# Substitutions at the interface of a helical minibinder and archaeal PilT

A phenylalanine stands out on this surface of the archaeal twitching motility protein PilT, where it shares a site with a tyrosine and several polar and charged residues. A 72-residue minibinder faces the site with two helices. All structures here are predicted, and every effect on binding is computed from the modelled interface rather than measured.

Target: MDNEVIVDTNALLLPFQSGLDIEKNLEELLGKYIIIVPDSVIRELEKLSTGNPQARAALSYSKRFKIVKTDLEGDKSIVSMAEKRKSYVLTNDYKLIKILKKKGIKVIRPRGKKRLEII

Starting binder: SMEQTLENIRVPRIAIEDNLQILARQKALYRRVGREEPGSRRLRAVRRFIINLTGFIQRMRGKLAENLRRAQ

Binder helix 1 initially runs along target P53, R56, A57, S60 and R64. Helix 2 covers target F16 and Y61 and forms salt bridges with D21 and E23. Each round modifies the current lead, beginning with the starting binder, and is compared with it. Substitutions carry forward only where stated.

## The two helices and target F16

In round 1, P12W/N19Y/R59H greatly underperforms the starting binder in silico. Originally, binder P12 grazes target R64, N19 rests on target A57, and R59 forms a salt bridge with target D21. The variant cannot be placed reliably. Crowding by the aromatic rings and loss of the positive charge are both plausible causes.

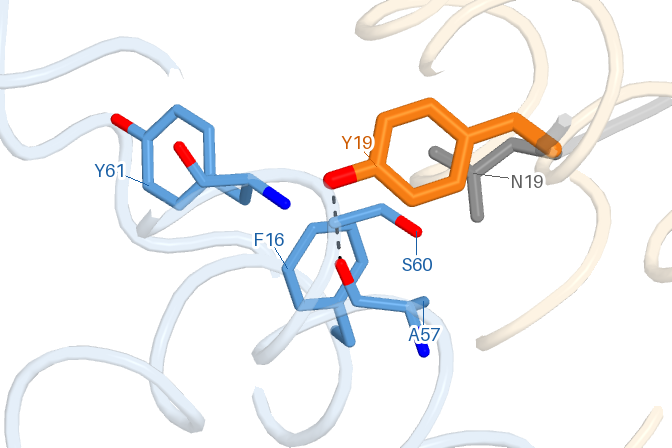
Binder N19Y with target F16, A57, S60 and Y61, showing the old side chain in gray, the new one in orange and target residues in blue. Each close-up shows one of several predicted models, with close polar atoms joined by dashes; a bond that most other predictions lack is treated as absent in the text.

Round 2, F49T/N52Q, also underperforms by a wide margin. Binder F49 touches target F16, P53 and Q54, whereas the smaller threonine reaches only P53. Binder N52 hydrogen-bonds to the target backbone at F16 and Q17, while the longer glutamine bonds at G19. Either lost aromatic packing or displaced hydrogen bonding could be responsible.

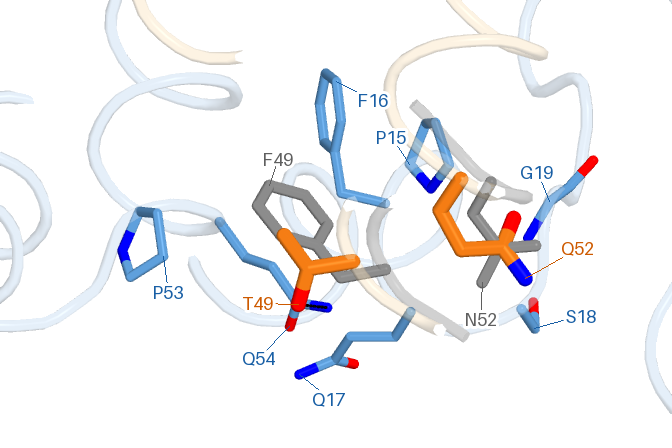
Binder F49T/N52Q with target F16, Q17, G19, P53 and Q54.

With F49Q/F56L/M60Q, round 3 underperforms severely in silico. It removes both phenylalanines lying against target F16, along with a methionine marginally touching target E23 and R64. No dependable pose emerges, perhaps because too little nonpolar surface remains to cover the target ring.

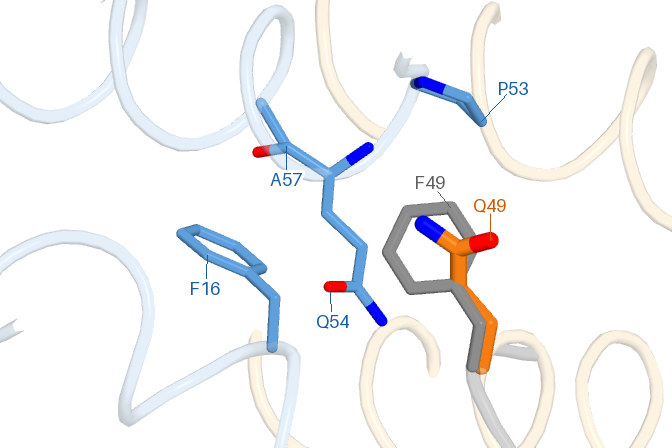
Binder F49Q, with the variant laid onto the earlier pose, beside target F16, P53, Q54 and A57.

## Helix 1 along target R56 to R64

Round 4 introduces P12L, which outperforms the starting binder in silico and becomes the current lead. Leucine settles against target R64, which proline only brushes. The gain belongs to this substitution alone and may reflect both added packing and a more regular helix, since proline lacks a backbone hydrogen-bond donor.

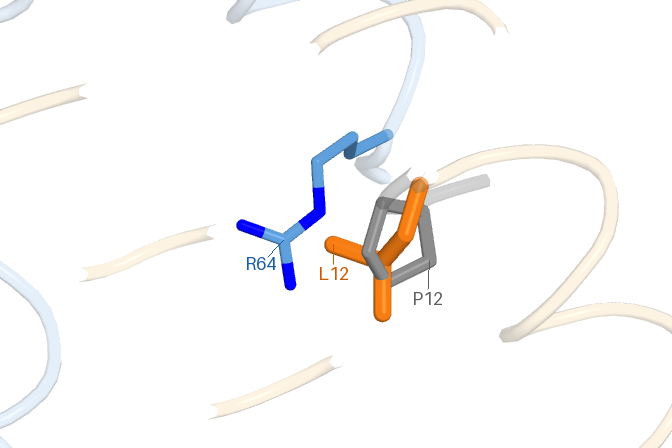
Binder P12L beside target R64.

In round 5, V11K/D18S strongly underperforms the current lead. Binder V11 lies against target R64, and D18 hydrogen-bonds to target S60. The variant's placement is uncertain, but lysine might be repelled by the arginine, and serine may be too short to preserve the bond.

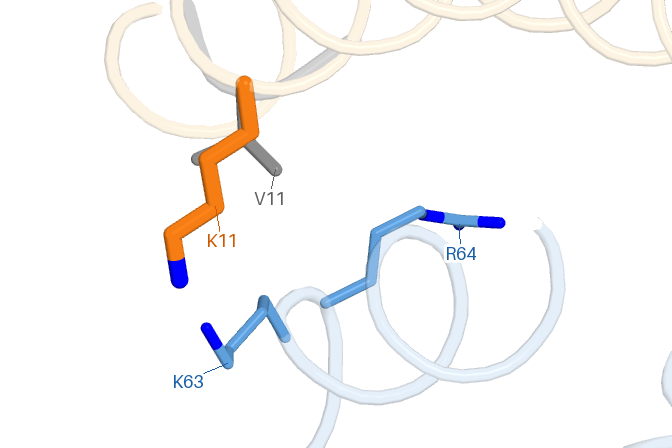
Binder V11K, with the variant laid onto the earlier pose, beside target K63 and R64.

Round 6, L12I/I22V, roughly matches the current lead and is not retained. Isoleucine at binder position 12 still meets target R64. Valine at 22 keeps target R56 but loses A57, while binder K63 gains packing against target E23. These conservative aliphatic exchanges appear tolerable together.

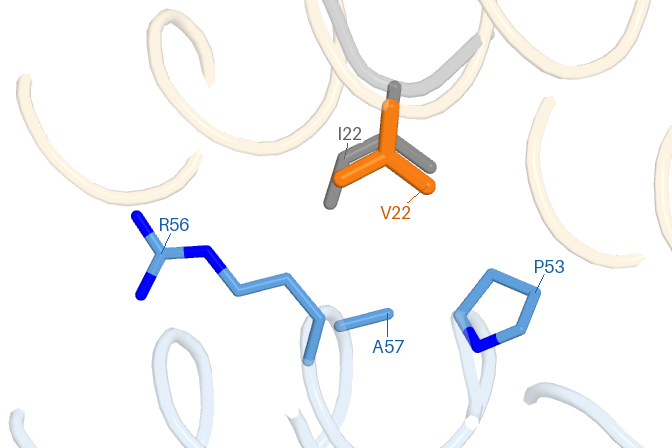
Binder I22V with target P53, R56 and A57.

## The charged rim and target S60

D18E/N19A/K63R outperforms the current lead in silico in round 7, and all three substitutions carry forward. The longer binder E18 keeps the hydrogen bond to target S60 and adds packing there. Binder A19 makes no persistent contact, where asparagine only skims target A57 and S60. Binder R63 preserves the salt bridge to target E23 and lies against it, although it also approaches positively charged target R64. The individual contributions cannot be separated.

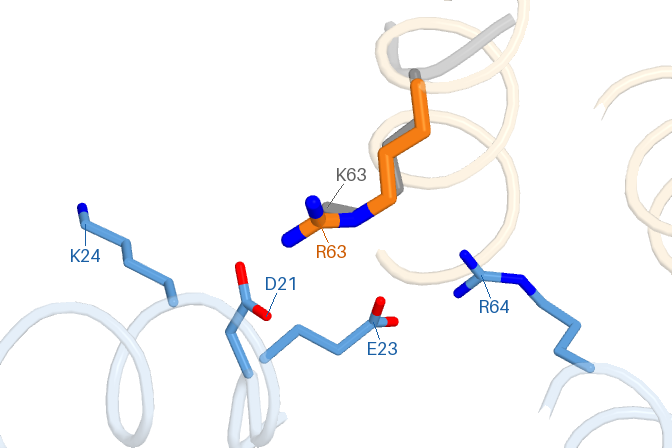
Binder K63R with target D21, E23, K24 and R64.

Round 8 tests M60R, which underperforms. Methionine nestles against target Y61 and R64, whereas arginine forms a salt bridge with target E23 and brings its charge near R64. Binder L12 and R63 also lose their packing against target R64 and E23, respectively. The new ion pair apparently fails to repay the lost packing and possible repulsion.

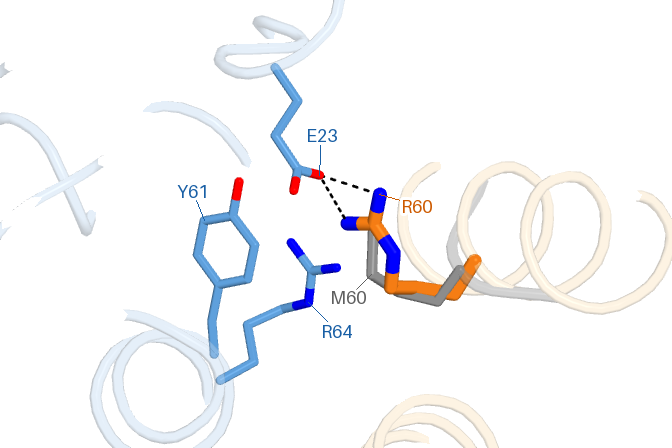
Binder M60R with target E23, Y61 and R64.

In round 9, R48D performs about level with the current lead and is set aside. Arginine scarcely reaches target Q17, while aspartate forms a salt bridge with target K113 in a shifted pose. Binder V11, I14 and A15 gain contacts as E18 and I22 lose packing, so the changes may cancel.

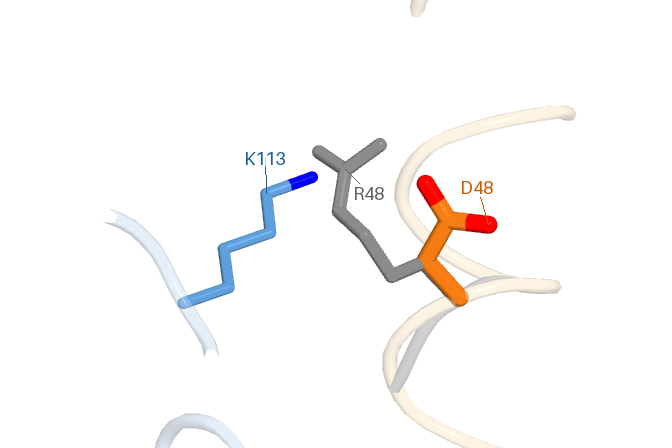
Binder R48D beside target K113, with the old binder laid onto the new pose.

Round 10, A15I/R63K, outperforms in silico and becomes the current lead. Binder A15 hardly reaches target S60, but isoleucine spans S60, Y61 and R64. The restored binder K63 lies against target R64 despite their like charges, and the salt bridge to target E23 is lost. The pose shifts, bringing binder V11 onto target K63 and binder E18 onto target R56 and A57. Better filling by I15 is a reasonable explanation, though it is not tested alone.

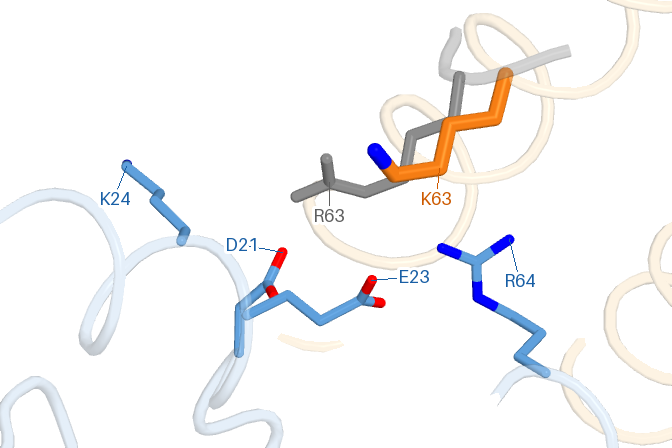
Binder R63K with target D21, E23, K24 and R64.

## Target P15 to D21 and the neighbouring helix

In round 11, E18H/N52T underperforms the current lead. Binder H18 retains the hydrogen bond to target S60 and contact with A57, but loses R56. Binder T52 stays against target G19 and adds a hydrogen bond to the backbone of target S18. Removing an acidic side chain beside target R56 may outweigh that addition.

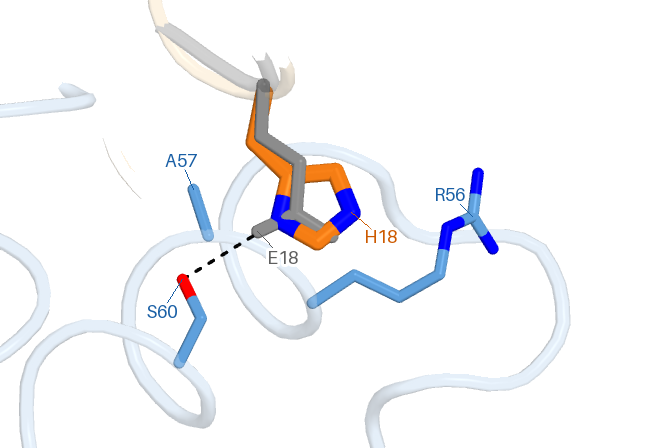
Binder E18H with target R56, A57 and S60.

F49H/M60Q, in round 12, is comparable to the current lead in silico and is not kept. Binder F49 now lies along target F16 through G19. Histidine keeps contact with target Q17 and S18 and hydrogen-bonds to the backbone of F16 and Q17. Binder Q60 replaces a now loosely engaged methionine and hydrogen-bonds to target E23 and R64, while binder K63 regains its salt bridge. Polar contacts may offset the reduced packing.

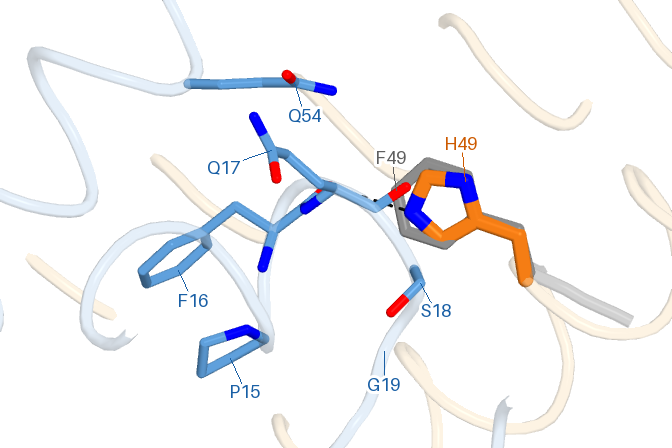
Binder F49H with target F16, Q17, S18 and G19.

Round 13 combines I22L/F49W/R59Q and underperforms markedly. Leucine preserves the contacts of binder I22 with target F16, P53 and Q54, but binder W49 holds only target Q17. Binder Q59 reduces the salt bridge with target D21 to a hydrogen bond, and binder F56 loses contact with that aspartate. Although binder K63 again pairs with target E23, the losses around positions 49 and 59 probably dominate.

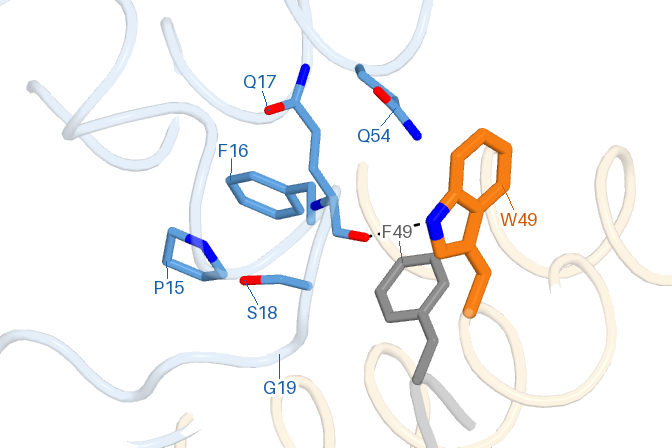
Binder F49W with target F16, Q17, S18 and G19.

In round 14, I22K/F56Y greatly underperforms in silico. In the current lead, binder I22 and F56 both meet target F16, with F56 also touching target P15, D21 and Y61. The variant has no reliable pose. Burying either a charge or a hydroxyl in this largely nonpolar patch could be costly.

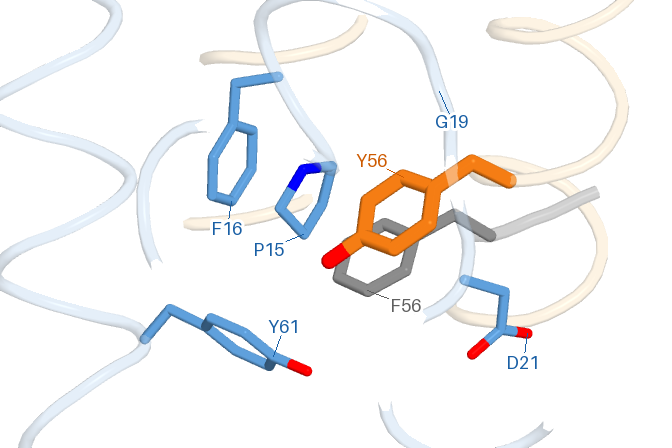
Binder F56Y with target P15, F16, G19, D21 and Y61.

F56K alone, in round 15, likewise underperforms heavily. The ring seated among target P15, F16 and Y61 gives way to a flexible, charged chain, and the binder can no longer be placed with confidence. This supports a need for nonpolar bulk at binder position 56.

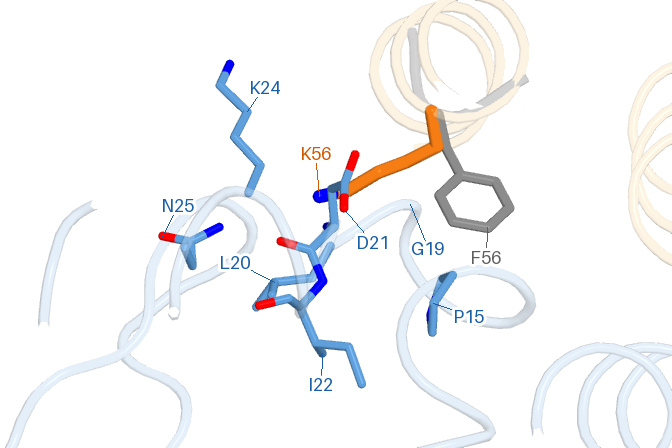
Binder F56K, with the variant laid onto the earlier pose, near target P15, G19, L20, D21 and K24.

Round 16, E18I/R59M/K63I, underperforms the current lead by a large margin. The binder adopts a different pose. Its position 18 leaves target R56, A57 and S60 for G19 and D21, position 59 leaves target D21 for P53, and position 63 loses steady contact. The replaced charged residues may help set the orientation of the helices.

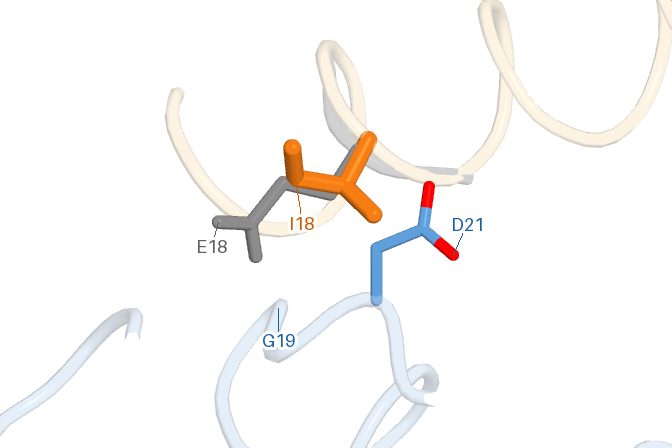
Binder E18I beside target G19 and D21, with the old binder laid onto the new pose.

## The interface as a whole

The best design is that of round 10. It carries P12L/A15I/D18E/N19A relative to the starting binder, far outperforms it in silico, and has a confidently predicted interface.

Final binder: SMEQTLENIRVLRIIIEEALQILARQKALYRRVGREEPGSRRLRAVRRFIINLTGFIQRMRGKLAENLRRAQ

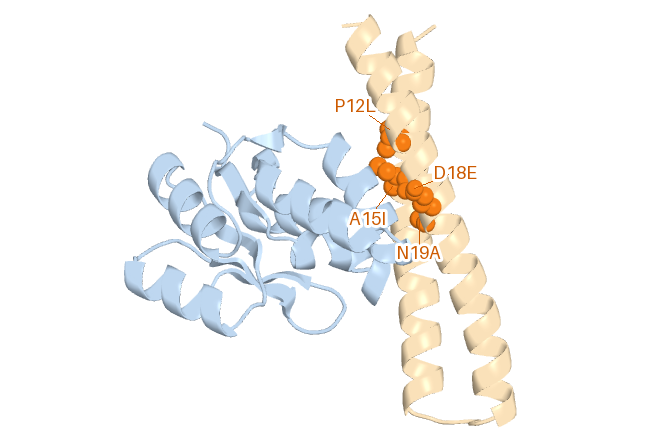
The final complex, with the target in pale blue, the binder in pale orange and side chains that differ from the start as orange spheres.

The predictions favor nonpolar cover around target F16 and Y61, supplied by binder F56, F49, I22 and I15. Aliphatic residues at binder positions 11 and 12 extend it onto target K63 and R64. The preferred polar partners are binder E18 for target S60 and R56, and binder R59 for target D21. Alanine suffices at binder position 19, either lysine or arginine serves at 63, and histidine at 49 is tolerated alongside glutamine at 60.

Single substitutions argue against proline at binder position 12, lysine at 56 and arginine at 60. Combined substitutions argue, less directly, against lysine at 11 or 22, threonine, glutamine or tryptophan at 49, and removal of the charges at 18 and 59. Added salt bridges at the rim do not improve predicted binding here when they come at the expense of existing packing.